Client: What is the target, and where does the binder sit?

Consultant: It is a glycerol acyltransferase from Pseudomonadota, possibly just one domain. The site combines largely hydrophobic helices with strands and more polar loops.

Client: Here is the target sequence: MHYTIFDTPVVRTLCRWFSVATLRLLGWRLEGDFPRLQKYVLIGAPHTSNWDFPLTLMFCFATRARIYWMGKHTLFSGPFGPLMRWLGGVAVDRRQNNSLVEQMVAEFRQRDALVLAVPPEGTRGRVTEWKSGFYYIAQGAGVPIALAYLDYPNKRGGILALYQPGGDIAVDMPQIRTFYRDITGKHPRNQ

And the starting minibinder, 83 residues long: DDEFYEFKSEEDQEEWVEEGEEAIDKIGKLGASEEEIEEAKEELRKIVRIAYEMGSKVVASEGLLFLIFSFLFKVLKKRLRNQ

The predicted pose of the binder on its target:
């Protein structure tokens, strides 16, 4: 088991208390709960604020959920490597023969439980575009995708749906994107 | 890389600072002096700069949260002493 801050006695409790207090002070609430599944890929969209990840972490602490995230192997090779792993980091080594997708599918197979946060969007110039990495990781691992949202006008977060990849991204991706059609981020795109 | 939470520009750094300072201001209203608030904001700017140089939004997120938690603890402790 990859031991993290979410597993560390005392620290996890303090982080929970401060997260609940901070979320209340900022006016944020989680609608519902994280999925009660051992393994899934977690995505959040639309990504319009650098606060998306801090808010997600606070919701995880508040509900006693835990997440892992991918990082370049260089984050883990220095003196801060153990700290990055303790914070939930999973190293990806681009120098290996296998792809990032294959590396993460192997992580899902090796572990009893794994919730992997993957950014579903990237930016090219001024336009946000959906990427495919999260989809192929979930498909290859045989796990669902939790479609998380942050509604900044109303300061609400939650899970829109659990989506099981059907095997054809050309069919699945438009359906996933349709769930997010009505969600407003902090800084709406293309305005 | 697109599958990592990475900074895209220095404008990202400015957004972090602005939003983090708003959180510090809200917490500071619970009982922090103006000097304590400004000190926390300066620490925020240092953390964001370090995270930007490392190229990782996760480092920024973790650093920001722990700074906010630490500041909240300090303010709450001071509030209890003033009771």
């Amino acid at each position: 088991m990859h031991y993290t801050i979410f597993d560390t006695p005392v620290v996890r409790t303090l982080c929970r208390w401060f997260s609940v207090a901070t979320l209340r002070l900022l006016g944020w609430r989680l609608e519902g709960d994280f999925p009660r599944l051992q393994k899934y890929v977690l995505i959040g969209a639309p990504h319009t604020s650098n606060w998306d990840f801090p808010l997600t972490l606070m919701f995880c602490f508040a509900t006693r959920a835990r997440i892992y995230w991918m990082g370049k192997h260089t984050l883990f090779s220095g003196p801060f490597g153990p700290l990055m792993r303790w914070l939930g980091g999973v190293a990806v080594d681009r120098r290996q023969n296998n792809s990032l997708v294959e590396q993460m599918v192997a992580e899902f197979r090796q572990r009893d439980a794994l919730v992997l946060a993957v950014p579903p969007e990237g930016t090219r110039g001024r336009v946000t575009e959906w990427k495919s990495g999260f989809y192929y990781i979930a498909q290859g691992a045989g796990v669902p995708i939790a479609l998380a949202y942050l509604d900044y006008p109303n300061k609400r977060g939650g899970i829109l749906a659990l989506y099981q990849p059907g095997g054809d991204i050309a069919v699945d991706m438009p359906q996933i994107r349709t769930f997010y059609r009505d969600i407003t981020g902090k800084h709406p795109r293309n305005q | 890389d697109d599958e990592f939470y990475e900074f895209k520009s220095e404008e990202d750094q400015e957004e972090w600072v602005e939003e983090g300072e708003e959180a510090i201001d809200k917490i500071g209203k619970l009982g922090a002096s103006e000097e304590e608030i400004e000190e926390a904001k300066e620490e925020l700017r240092k953390i964001v700069r370090i995270a930007y140089e490392m190229g990782s939004k996760v480092v920024a997120s973790e650093g920001l949260l722990f700074l906010i938690f630490s500041f909240l603890f300090k303010v709450l402790k001071k509030r209890l002493r003033n009771q």

Consultant: Mutations are always in the binder, and the residues they touch are the target's. Every structure and outcome here is computed, not measured.

Client: Take E15Y/S61Q. E15 hydrogen-bonds to N50, and S61 rests against F53 and P54. True or false: predicted binding falls below the starting design's.

Consultant: True, far below. Y15 trades N50 for H187, Q61 keeps its partners, and binder K57 also loses its bond to N50. Those lost bonds or crowding at 61 could be responsible.

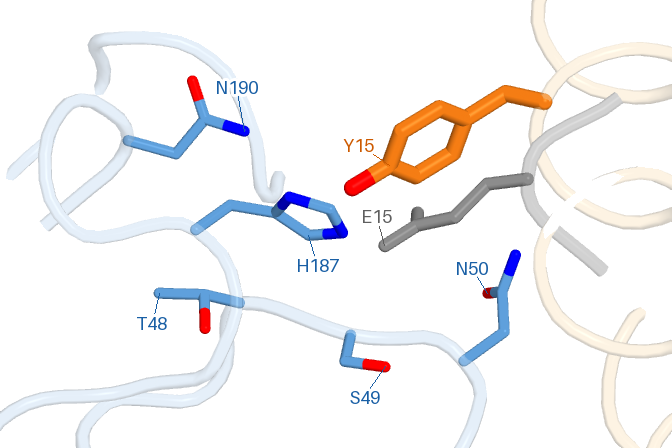
E15Y near target S49, N50 and H187, with the old side chain gray, the new one orange and target residues blue. Only one of the repeated predictions is pictured each time, with dashes for its possible hydrogen bonds; only those that persist from model to model count as bonds in the text.

Client: W16 hydrogen-bonds to N50 and lies against N50 and P54. Which way does predicted binding move with W16F?

Consultant: Upward, making this the best design so far. F16 gives up the side-chain hydrogen bond but adds W51 to its packing partners. The smaller ring probably fits more comfortably.

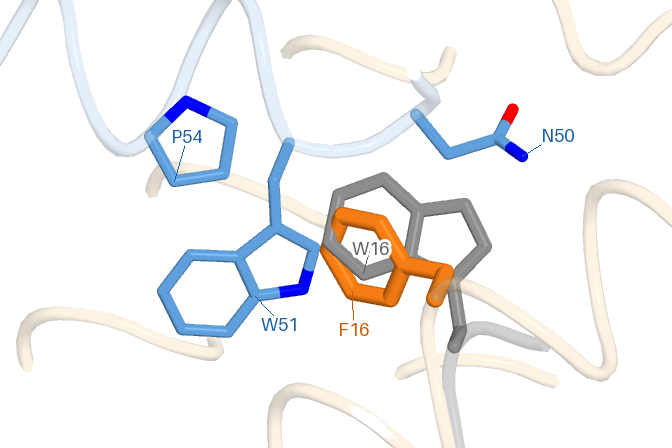
W16F beside target N50, W51 and P54.

Client: E3 forms a salt bridge with R94 and touches L100. Y5 contacts F53, A117, V118 and P119, and bonds to V118's backbone. Would E3I/Y5H be a predicted upgrade?

Consultant: More of a wash. I3 only grazes the target, and H5 keeps just F53 and P119. The lost salt bridge and hydrogen bond seem dispensable.

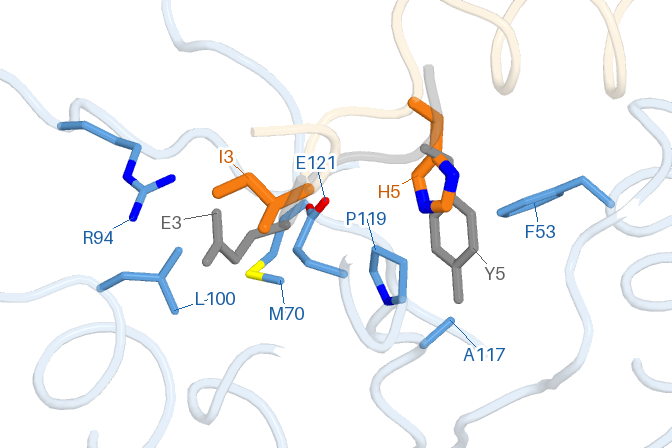
E3I/Y5H among target F53, R94, L100 and P119.

Client: Y5D/L65V changes that tyrosine along with L65, which meets P54, L57 and M58. Is modelled binding tighter or looser than in the best design so far?

Consultant: Neither; it is about equal. V65 retains all three partners, while D5 merely brushes H47. Apparently the tyrosine's packing is not essential.

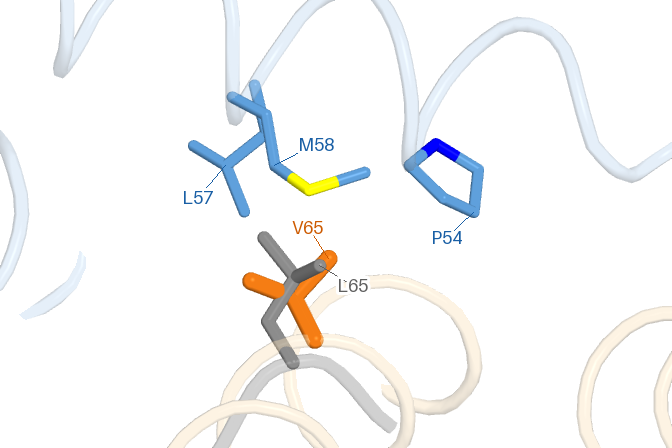
L65V against target P54, L57 and M58.

Client: Judge E15G/S61L, again replacing the glutamate bonded to N50 and the serine beside P54. Does predicted binding drop?

Consultant: Yes, steeply, and the pose is too uncertain to read contacts from. Glycine may destabilize the helix, or leucine may be too bulky; this variant cannot separate the two.

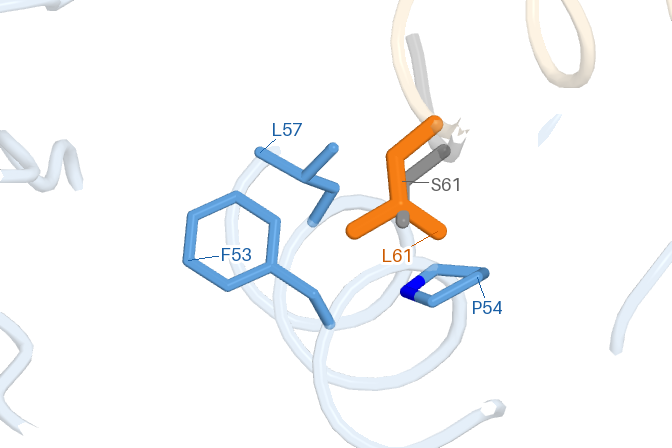
S61L, laid onto the earlier design's pose, near target F53, P54 and L57.

Client: V58 sits against F53 and W69. Is V58Y predicted to bind more tightly than the best design so far?

Consultant: No, it is essentially unchanged. Y58 meets the same two aromatics, while binder Y5 loses its bond to V118. There seems to be room for a ring, but little to gain.

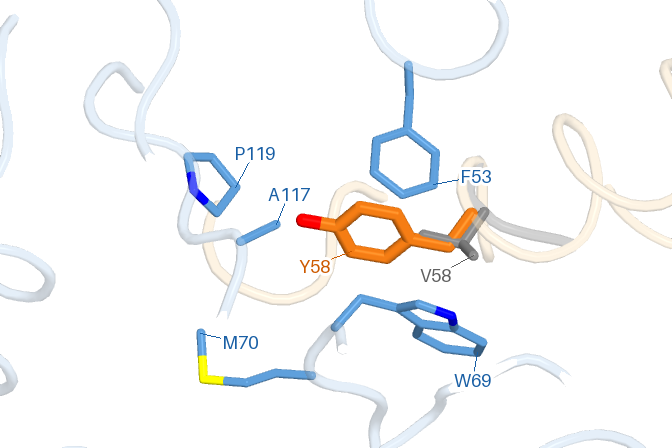
Target F53 and W69 around V58Y.

Client: Consider A23V/E62F. A23 touches L26 and W51, and E62 lies against L57 and L87. True or false: predicted binding weakens.

Consultant: False; it improves, so W16F/A23V/E62F becomes the best design so far. V23 keeps its partners, and F62 adds target F6 and F61 to the two leucines. Replacing a charge with a ring in such oily surroundings plausibly helps, though valine may contribute too.

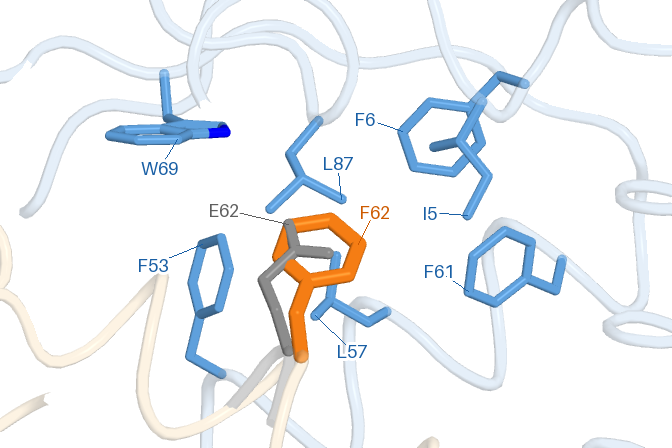
E62F amid target F6, L57, F61 and L87.

Client: L72 touches F18. Where does L72M take predicted binding?

Consultant: Nowhere; it stays flat. M72 also reaches A21 and T22, but perhaps too lightly to matter.

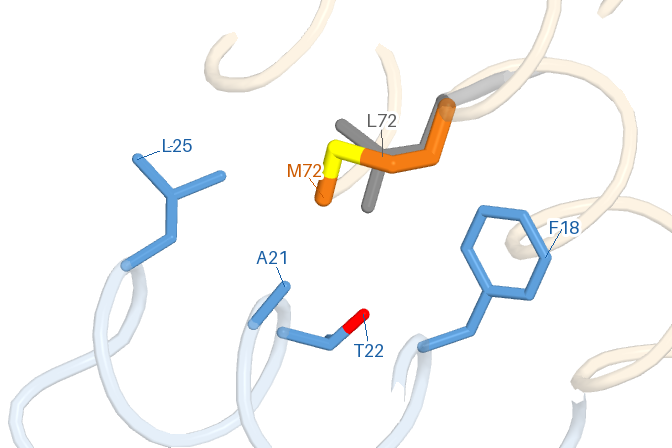
L72M alongside target F18, A21 and T22.

Client: K57 hydrogen-bonds to H47 and N50, while F69 nestles among C15, F18, S19 and M58. Suppose we swap in K57Y/F69K. Is that a predicted upgrade?

Consultant: No, a downgrade. Y57 keeps the H47 bond and leans on N50 and F53, but K69 retains only F18. A charge probably suits that largely nonpolar patch poorly, though Y57 may share the blame.

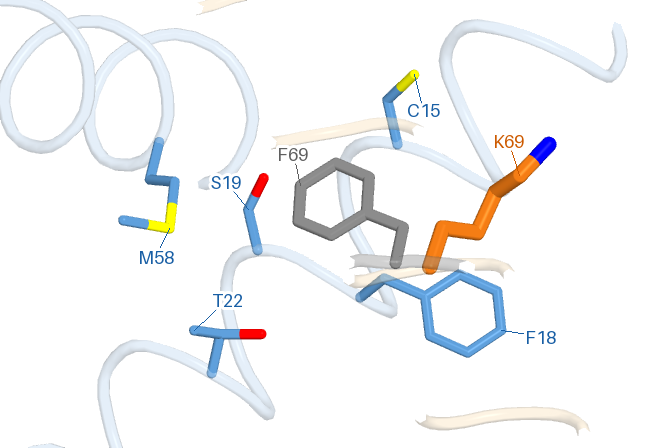
F69K facing target C15, F18, S19 and M58.

Client: G20 only skims W51, and S61 now touches just P54. Does G20I/S61Y tighten or loosen modelled binding?

Consultant: It loosens it, although I20 settles against W51 and Y61 contacts N50, F53 and P54. Binder Y5 loses its hold on A117 and V118, so the bulk may shift the binder. All three variants enlarging 61 fare worse, but each carries a second mutation.

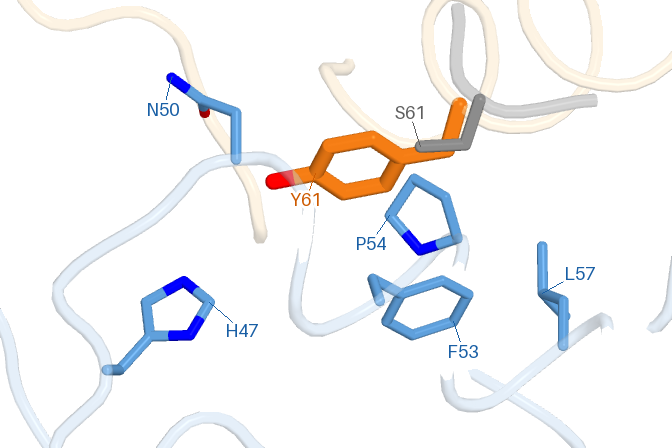
S61Y next to target N50, F53 and P54.

Client: Judge F4Y/F69Q. F4 contacts M70, G71, K72, V92 and L100, and F69 occupies the patch around F18. Does predicted binding fall?

Consultant: Yes, it falls. Y4 keeps M70 and L100 but shifts toward V118 and P119. Q69 keeps F18 and hydrogen-bonds to S19, losing C15 and M58. Added polarity at either position could be the cost.

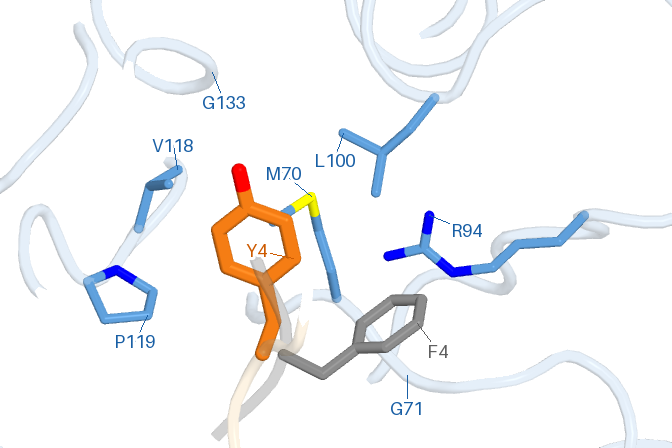
F4Y among target M70, L100, V118 and P119.

Client: K57E reverses the charge of the lysine bonded to H47 and N50. Does it beat the best design so far in predicted binding?

Consultant: No, they are about level. E57 bonds to both residues too, suggesting that the sign of the charge matters little here.

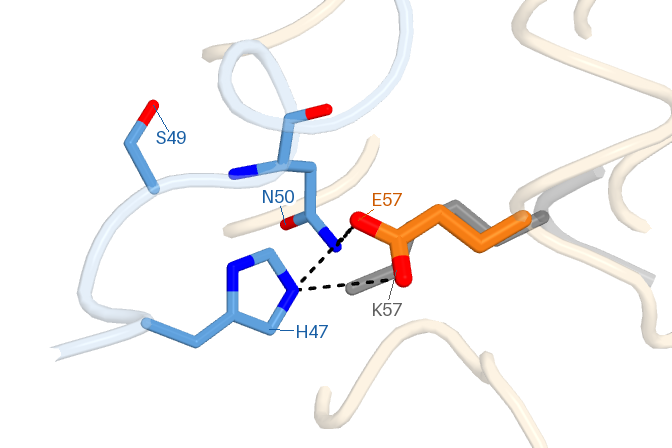
K57E by target H47, S49 and N50.

Client: Y5I alone replaces the tyrosine touching F53, A117, V118 and P119. True or false: predicted binding suffers.

Consultant: False; it holds up just as well. I5 in the binder keeps only F53 and P119. As with histidine and aspartate, this position appears forgiving.

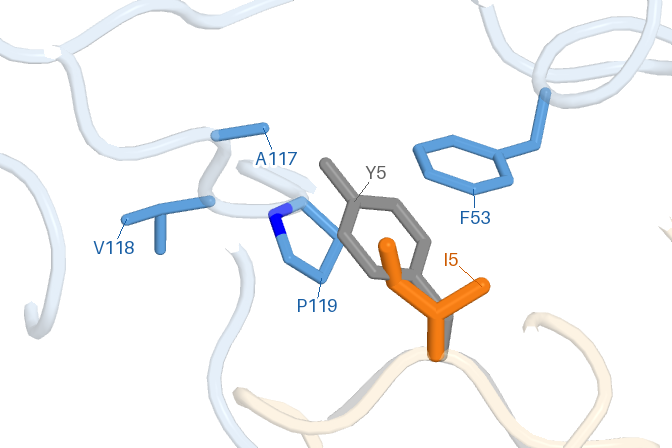
Y5I near target F53, A117, V118 and P119.

Client: F73 lies against F18. In which direction does F73L push predicted binding?

Consultant: Neither; it stays level. L73 still touches F18, so a hydrophobic side chain without a ring seems sufficient.

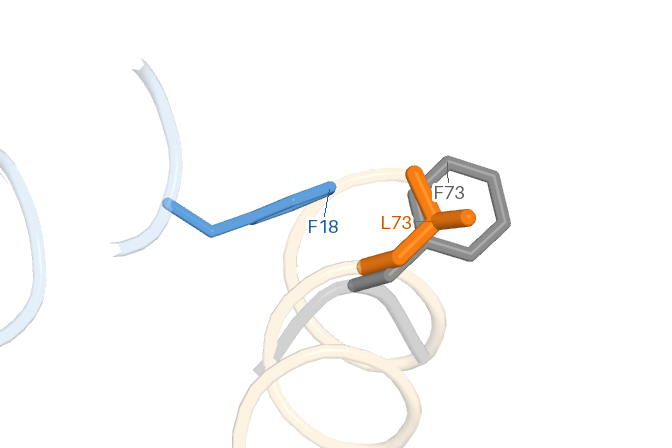
F73L opposite target F18.

Client: E19 rests on W51 and forms a salt bridge with K186, and F69 contacts C15, F18, S19 and M58. Would E19Q/F69K improve predicted binding?

Consultant: No, it is a step down. Q19 keeps W51 and bonds to S49 but loses the salt bridge, and K69 again holds only F18. Every variant putting a polar residue at 69 fares worse, which implicates that position, although none isolates it.

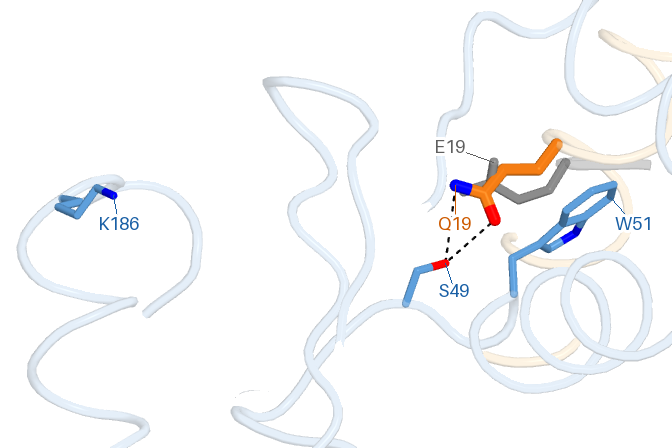
E19Q near target S49, W51 and K186.

Client: Which design is best overall?

Consultant: W16F/A23V/E62F, which has a confidently modelled interface and is predicted to bind better than the start: DDEFYEFKSEEDQEEFVEEGEEVIDKIGKLGASEEEIEEAKEELRKIVRIAYEMGSKVVASFGLLFLIFSFLFKVLKKRLRNQ

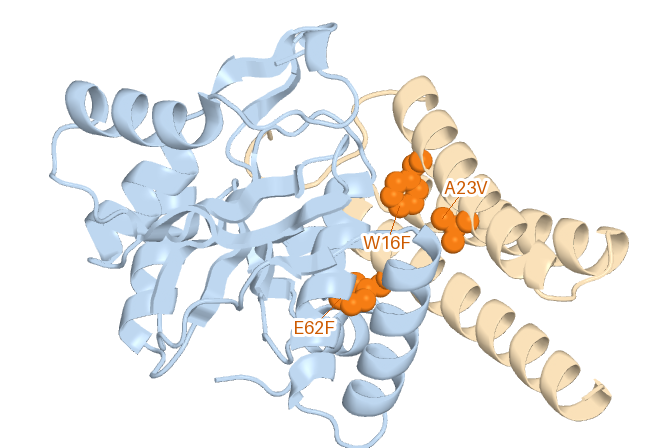
The final complex, with the target pale blue, the binder pale orange and the mutated side chains as orange spheres.

Client: So what does this target want from a binder?

Consultant: The predictions favor well-fitted hydrophobic side chains on its helices. The clearest case is phenylalanine over tryptophan at binder position 16, against target W51 and P54. They also favor valine at 23, by target L26 and W51, together with phenylalanine at 62, among target F6, L57, F61 and L87.

On evidence from paired mutations only, keep phenylalanine at binder positions 4 and 69, small residues at 20 and 61, and glutamate at 15 and 19, facing target N50 and K186. Binder position 57 accepts either lysine or glutamate for hydrogen bonding, while 3, 5, 58, 65, 72 and 73 tolerate the replacements tried. Above all, avoid bulk at 61 and polar side chains at 69, and do not assume that extra contacts mean tighter predicted binding.